# Substitutions in a minibinder against a Nonomuraea DUF4177 protein

The target is a DUF4177 domain-containing protein from Nonomuraea.

Target sequence: MGIFKQATNDALAASARNAAAEGRTVFTAQIISEIGHISFSGEIEKLGRGIEAVEAQGWKLDTVNTLKVDKMTGDRPLFVCVFRRHQW

Starting binder sequence: SEEEEKEQEAALKEVVAFARKNGYTFRRRAGRAVTLEIPGARFNFRDPKEALIMVRLLARRMAQ

This is the structural model for those sequences.
């Protein structure tokens, strides 16, 4: 399993903005980096900032699923977040 | 491990308490998997510790 890197919040916002401009009704993002150790509090902050970055572009969080990226005992959650357009 | 089981049980209790306080739907699935539903969103987690990350985020946002 290779290392999976989360896009920066600026990159997430740009992608969400572009998806909205393209008229897409669903946007999916992977939030929280799985590189290295991160505290529980740090995971909350990264998840929150990532969700906020996308929602600021007119999206509403619809679904979150967690995936396993690494089978080690320290495997980090990868939050796959599905967004839908806020009411049009 | 015993320590991991304790951490998961503590997380589970907090997630359940949060769901009950707010009237949200909480379901246990196979193994440690859990589902939390809030108005307009559904969350599917592999275990209660992962759910707790989302729950604490929600709680902080609701307190603001």
């Amino acid at each position: 399993m290779g290392i999976f890197k989360q896009a920066t919040n600026d990159a997430l916002a740009a992608s969400a903005r572009n998806a909205a401009a393209e008229g897409r009704t669903v946007f999916t993002a992977q939030i929280i980096s799985e590189i290295g150790h991160i505290s529980f509090s740090g995971e909350i902050e990264k998840l929150g900032r990532g969700i906020e970055a996308v929602e600021a572009q007119g999206w509403k969080l619809d679904t979150v699923n967690t995936l396993k990226v690494d089978k080690m005992t320290g495997d980090r959650p990868l939050f796959v977040c599905v967004f839908r357009r806020h009411q049009w | 491990s015993e320590e991991e089981e304790k951490e998961q049980e503590a997380a589970l209790k907090e997630v359940v308490a949060f769901a009950r306080k707010n009237g949200y739907t909480f379901r246990r699935r196979a193994g440690r998997a859990v589902t939390l539903e809030i108005p307009g969103a559904r969350f599917n987690f592999r275990d209660p510790k992962e759910a707790l990350i989302m729950v604490r985020l929600l709680a902080r946002r609701m307190a603001q």

All structures are predicted, and every change in binding is a computational model's assessment of those structures rather than a measurement.

## 1. Asn44→Arg/Arg46→Gly

The binder substitutions Asn44→Arg/Arg46→Gly rank far lower than the starting design, which remains the parent sequence. In the parent, Asn44 on the binder's third strand pairs its backbone with target Val64 and Thr66 and hydrogen-bonds to target Asn65. Binder Arg46, in the following loop, lies against target Thr66, Leu67 and Lys68. The variant cannot be placed reliably on the target. Lost side-chain contacts or a looser loop could be responsible, but the effects are not separated.

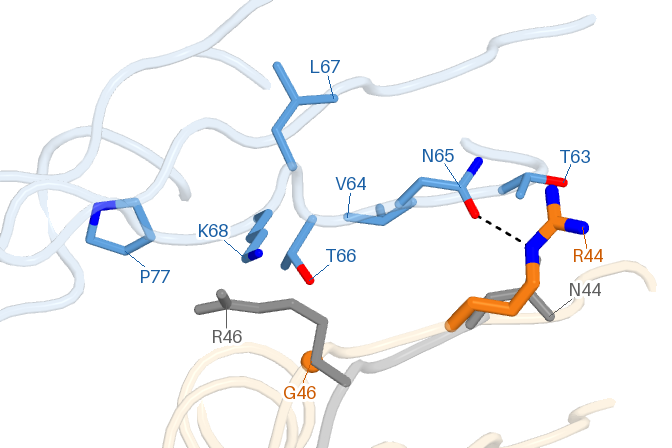
Asn44→Arg/Arg46→Gly near target Val64, Asn65, Thr66 and Lys68, with old side chains in gray, new ones in orange and target residues in blue. These views use one predicted model apiece and draw its polar contacts as dashes; the discussion ignores those that don't recur across predictions.

## 2. Arg42→Met

Arg42→Met ranks far lower and is dropped. Binder Arg42, also on the third strand, forms backbone hydrogen bonds with target Asp62 and Val64. Methionine could in principle keep these, so they do not explain why the predicted complex becomes uncertain. A positive charge near the acidic Asp62 may be useful.

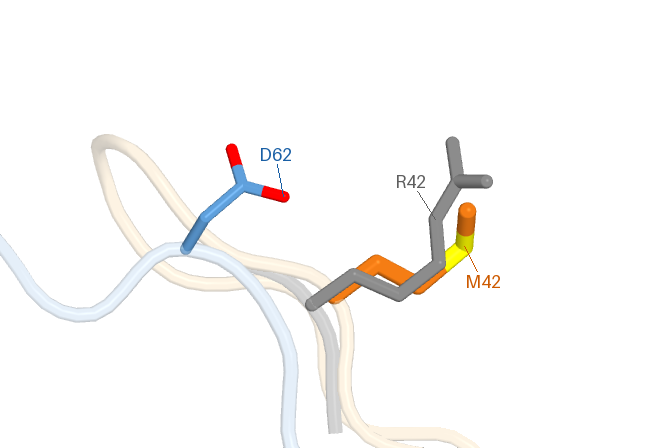
Arg42→Met beside target Asp62, with the variant overlaid on the parent's pose.

## 3. Arg42→Lys/Arg61→Ala

With Arg42→Lys/Arg61→Ala, the design ranks far below the parent sequence. Lysine keeps the positive charge on the strand, while alanine removes the salt bridge from Arg61, on the binder's second helix, to target Glu55. No dependable binding mode emerges. Lysine may be a poor stand-in for arginine, or the salt bridge may matter here, and this pair cannot distinguish the two.

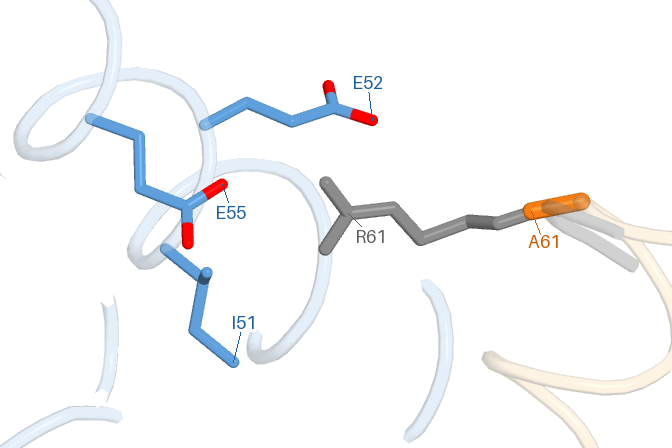
Arg61→Ala near target Ile51, Glu52 and Glu55, overlaid on the parent's pose.

## 4. Glu50→Asp

Glu50→Asp ranks higher and becomes the parent sequence. At this position on the binder's second helix, both acids hydrogen-bond to target Thr66 and rest against Thr66 and Pro77. Aspartate is one methylene shorter and may hold the same interaction with less side-chain freedom to lose. Elsewhere, binder Met54 gains contact with target Val64, while binder Phe43 and Ile53 lose touch with target Leu61 and Glu43, respectively.

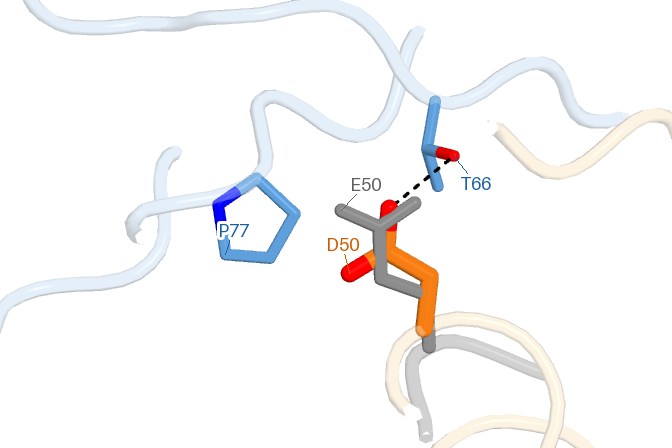
Glu50→Asp beside target Thr66 and Pro77.

## 5. Phe43→Lys

Against the new parent, Phe43→Lys ranks far lower. Phe43 projects from the binder's third strand onto target Val64, and with lysine there the model finds no convincing complex. A likely reason is the cost of putting a charged amine against a nonpolar surface.

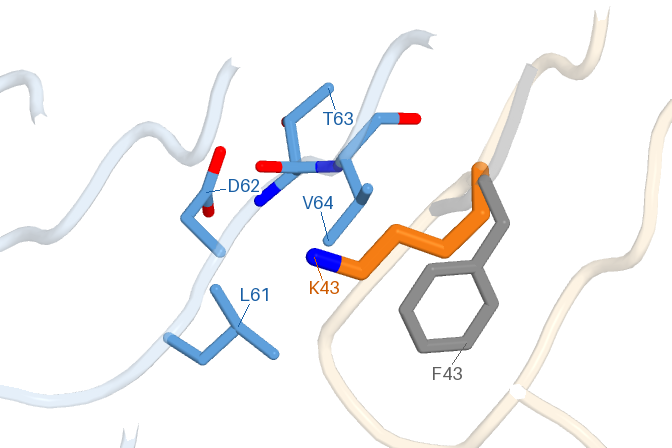
Phe43→Lys near target Leu61, Asp62, Thr63 and Val64, overlaid on the parent's pose.

## 6. Phe43→Val/Leu52→Tyr

The pair Phe43→Val/Leu52→Tyr ranks far lower and is not kept. In the parent, binder Phe43 touches target Val64, and Leu52 on the binder's second helix touches target Phe40. The variant's placement is too uncertain to assign contacts. Valine suits a strand but may leave a gap, and tyrosine may crowd Phe40, so either could contribute.

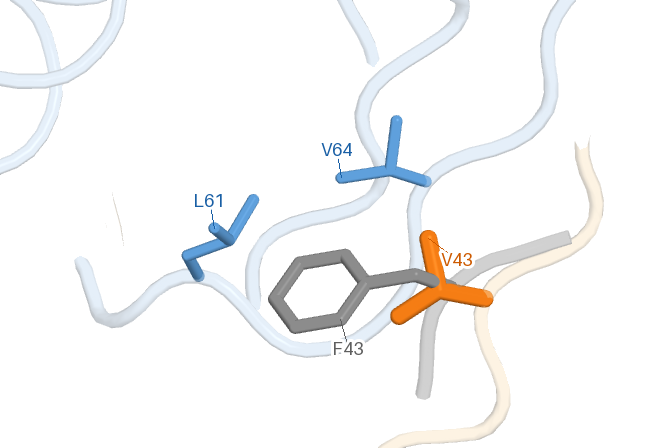
Phe43→Val beside target Leu61 and Val64.

## 7. Ile53→Met

Ile53→Met ranks about level with the parent sequence, which is retained. Ile53, on the binder's second helix, sits among target Phe40, Pro77 and Phe79. Methionine keeps both aromatic partners and exchanges Pro77 for target Glu43, suggesting that its flexible, nonpolar chain adapts to the site. The salt bridge from binder Arg61, which in this parent goes to target Glu52, moves to Glu55.

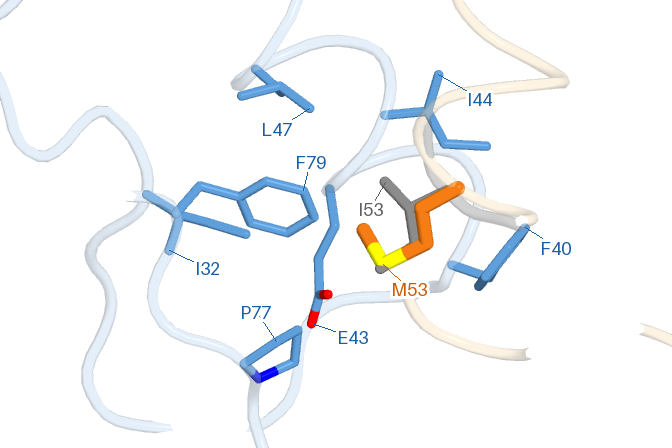
Ile53→Met among target Phe40, Glu43, Ile44, Pro77 and Phe79.

## 8. Phe43→Leu/Phe45→Asn

Combining Phe43→Leu/Phe45→Asn gives a far lower rank. The parent's phenylalanines lie on the same face of the third strand, meeting target Val64 and Thr66, respectively. The variant has no well-defined position on the target. Replacing a large ring with a small polar amide is the more drastic change, but this round does not isolate it.

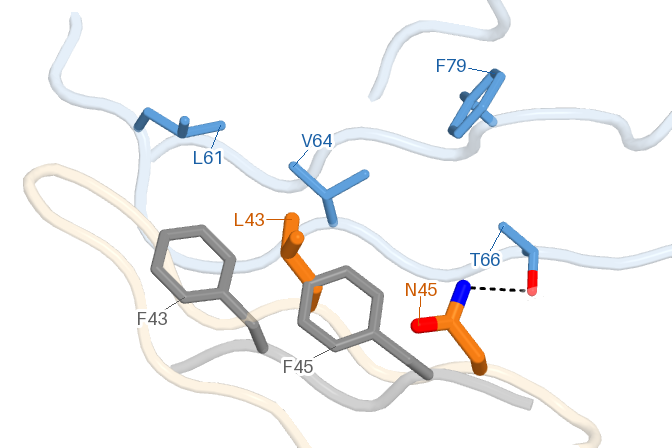
Phe43→Leu/Phe45→Asn near target Leu61, Val64, Thr66 and Phe79.

## 9. Ile53→Leu

Ile53→Leu ranks far lower, leaving the parent unchanged. Isoleucine contacts target Phe40, Pro77 and Phe79, whereas its isomer yields no trustworthy complex. Because methionine is tolerated, the difficulty probably lies in shape: leucine branches farther from the backbone and may put bulk where the site cannot accept it.

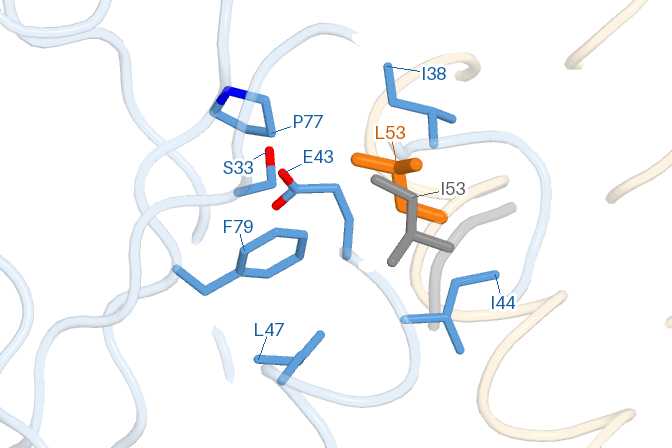
Ile53→Leu near target Glu43, Ile44, Leu47, Pro77 and Phe79.

## 10. Phe43→Trp/Arg61→His

The Phe43→Trp/Arg61→His variant ranks far below the parent sequence. In the parent, binder Phe43 meets target Val64, while binder Arg61 hydrogen-bonds to the backbone of target Gly48 and forms a salt bridge with Glu52. The model cannot settle on an arrangement for the variant. Tryptophan may be too large, and the shorter, mostly neutral histidine is unlikely to reproduce arginine's contacts, though neither is tested alone.

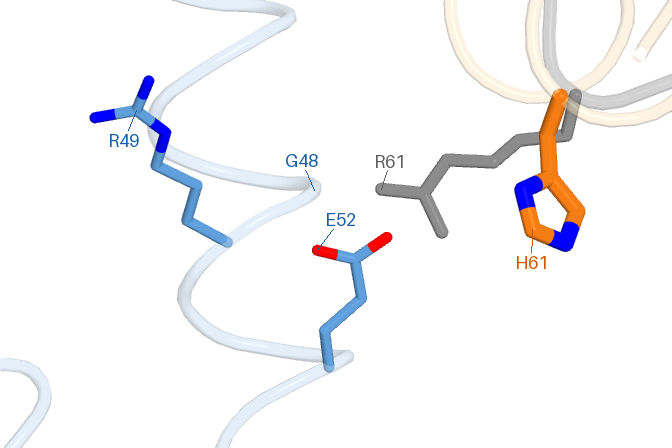
Arg61→His near target Gly48, Arg49 and Glu52, overlaid on the parent's pose.

## 11. Phe43→Met

Phe43→Met ranks higher and is carried forward with Asp50. Methionine keeps the contact with target Val64. It is nonpolar, unlike lysine, and more pliable than phenylalanine, which may let the strand seat better. Consistent with a small adjustment, binder Ala41 now touches target Asp62, binder Arg46 hydrogen-bonds to the backbone of target Asp75, and binder Ile53 regains target Glu43. Binder Arg61 loses its salt bridge to target Glu52.

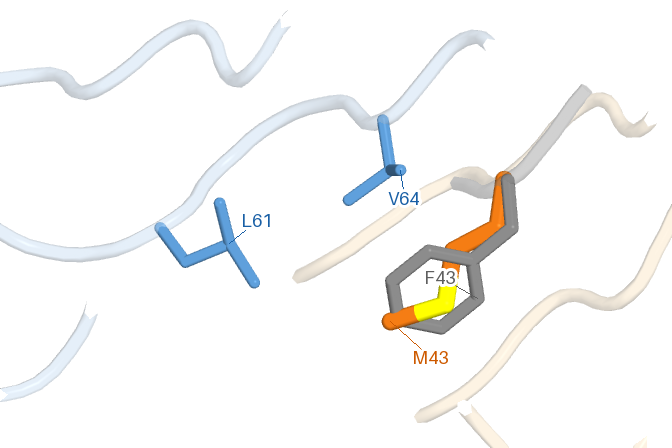
Phe43→Met beside target Leu61 and Val64.

## 12. Asp50→Ser

Asp50→Ser places the design far lower than the updated parent. Binder Asp50 hydrogen-bonds to target Thr66 and lies against Pro77, and the serine variant gives no reliable interface. Since both glutamate and aspartate support this contact, serine probably lacks the reach or the strong hydrogen-bond acceptor that a carboxylate side chain provides.

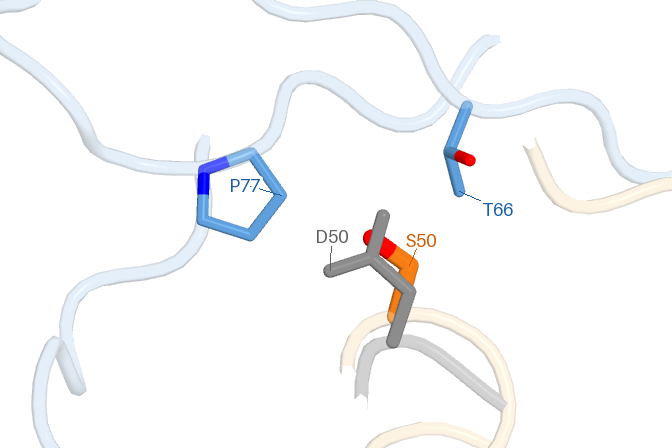
Asp50→Ser beside target Thr66 and Pro77.

## 13. Ile53→Val

Ile53→Val ranks far lower and is discarded. Valine still reaches target Phe40, Ile44 and Phe79 but loses Glu43, and binder Lys49 comes into contact with Phe40. These modest changes do not fully explain so large a drop. Together with the leucine and methionine results, they suggest that the site needs both enough volume and a compatible shape.

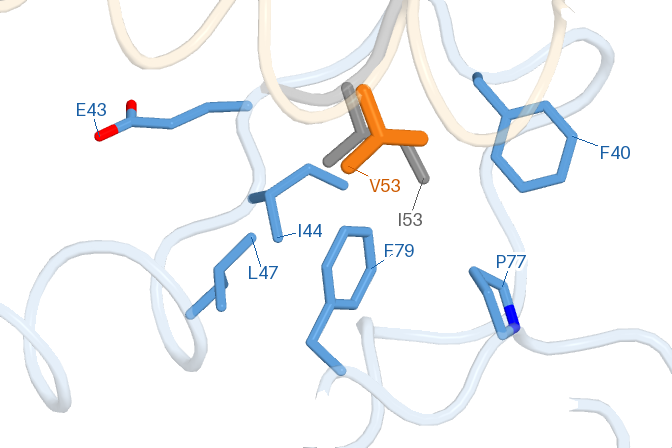
Ile53→Val among target Phe40, Glu43, Ile44 and Phe79.

## 14. Ile53→Met/Arg61→Glu

With Ile53→Met/Arg61→Glu, the rank is far lower. In the parent, binder Ile53 nestles among target Phe40, Glu43, Ile44 and Phe79, and binder Arg61 pairs with target Glu55. The variant's docking is unresolved. Charge repulsion from the new glutamate is the likelier cause, since Ile53→Met alone makes little difference in round 7, although that comparison uses an earlier parent.

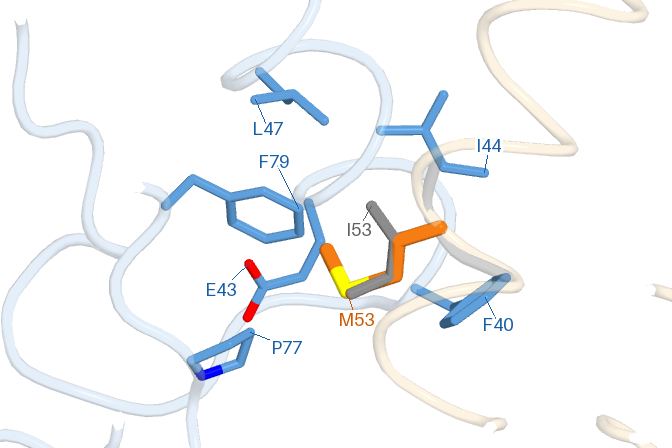
Ile53→Met near target Phe40, Glu43, Ile44 and Phe79, overlaid on the parent's pose.

## 15. Glu37→Arg/Asp47→Asn

Glu37→Arg/Asp47→Asn ranks higher, and both substitutions join the parent sequence. Position 37 is on the binder's second strand, and position 47 is in the loop before its second helix. Neither makes lasting contact with the target before or after, and the only new interaction is a presumably unfavorable approach of binder Glu4 to target Asp75. The contacts therefore do not explain the gain. A more positive net charge or an effect on the binder's own fold is possible, and neither substitution can be credited alone.

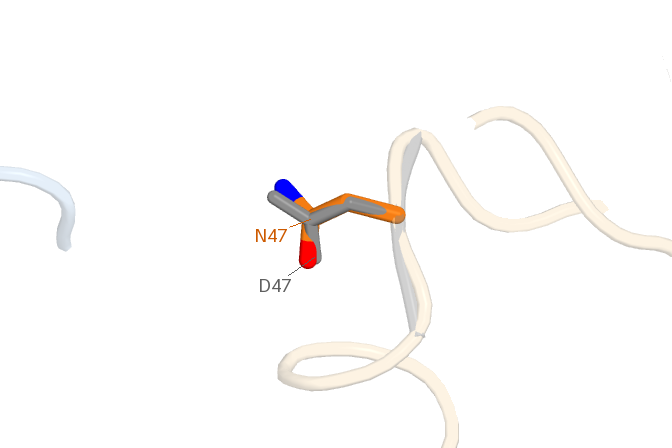
Asp47→Asn, with no target residue close enough to be drawn.

## 16. Leu52→Met/Leu57→Ile

Leu52→Met/Leu57→Ile ranks lower, so the parent stands. Both positions are on the binder's second helix. Met52 gives up the contact that leucine makes with target Phe40, whereas Ile57 retains target Ile44, Leu47 and Gly48. Binder Met54 also shifts from target Val64 to Ile51. Reduced coverage of Phe40 is a plausible cause, but isoleucine's weaker preference for helices could also contribute.

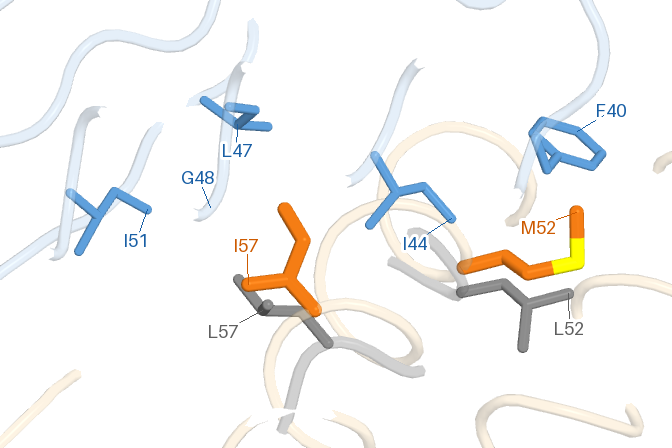
Leu52→Met/Leu57→Ile near target Phe40, Ile44, Leu47, Gly48 and Ile51.

## Final design

The best design comes from round 15. It carries Glu37→Arg/Phe43→Met/Asp47→Asn/Glu50→Asp, ranks far higher than the starting design, and has a confidently predicted interface.

Final binder sequence: SEEEEKEQEAALKEVVAFARKNGYTFRRRAGRAVTLRIPGARMNFRNPKDALIMVRLLARRMAQ

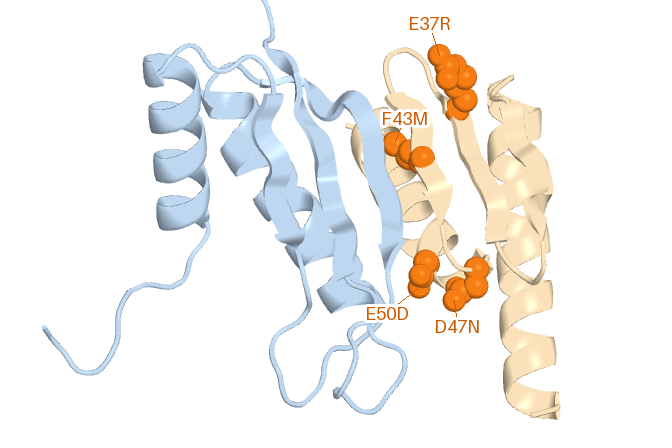
The whole final complex, with the target in pale blue, the binder in pale orange and side chains that differ from the start as orange spheres.

## What the predictions favor

The predictions favor a binder that pairs a strand with target Asp62 to Thr66 and lays a helix across target Phe40, Ile44 and Leu47. On the binder strand, arginine is preferred to methionine at 42, and in the final model it forms a salt bridge with target Asp62. Position 43 favors a nonpolar side chain against target Val64, with methionine ahead of phenylalanine. Valine, leucine and tryptophan appear there only in low-ranking pairs. Binder Asn44, Phe45 and Arg46 continue the interface toward target Lys68 and seem worth keeping, although that evidence also comes from paired substitutions.

On the binder helix, position 50 favors a carboxylate facing target Thr66, preferably aspartate. Position 53 needs a closely fitting hydrophobic residue, either isoleucine or methionine. Paired substitutions give more tentative support to leucines at 52 and 57 and to arginine at 61, which has no steady contact in the final model. Away from the interface, binder Arg37 and Asn47 are favored together.

The changes to avoid in the binder are methionine at 42, lysine at 43, serine at 50, leucine or valine at 53, and probably an acid at 61, near target Glu52 and Glu55.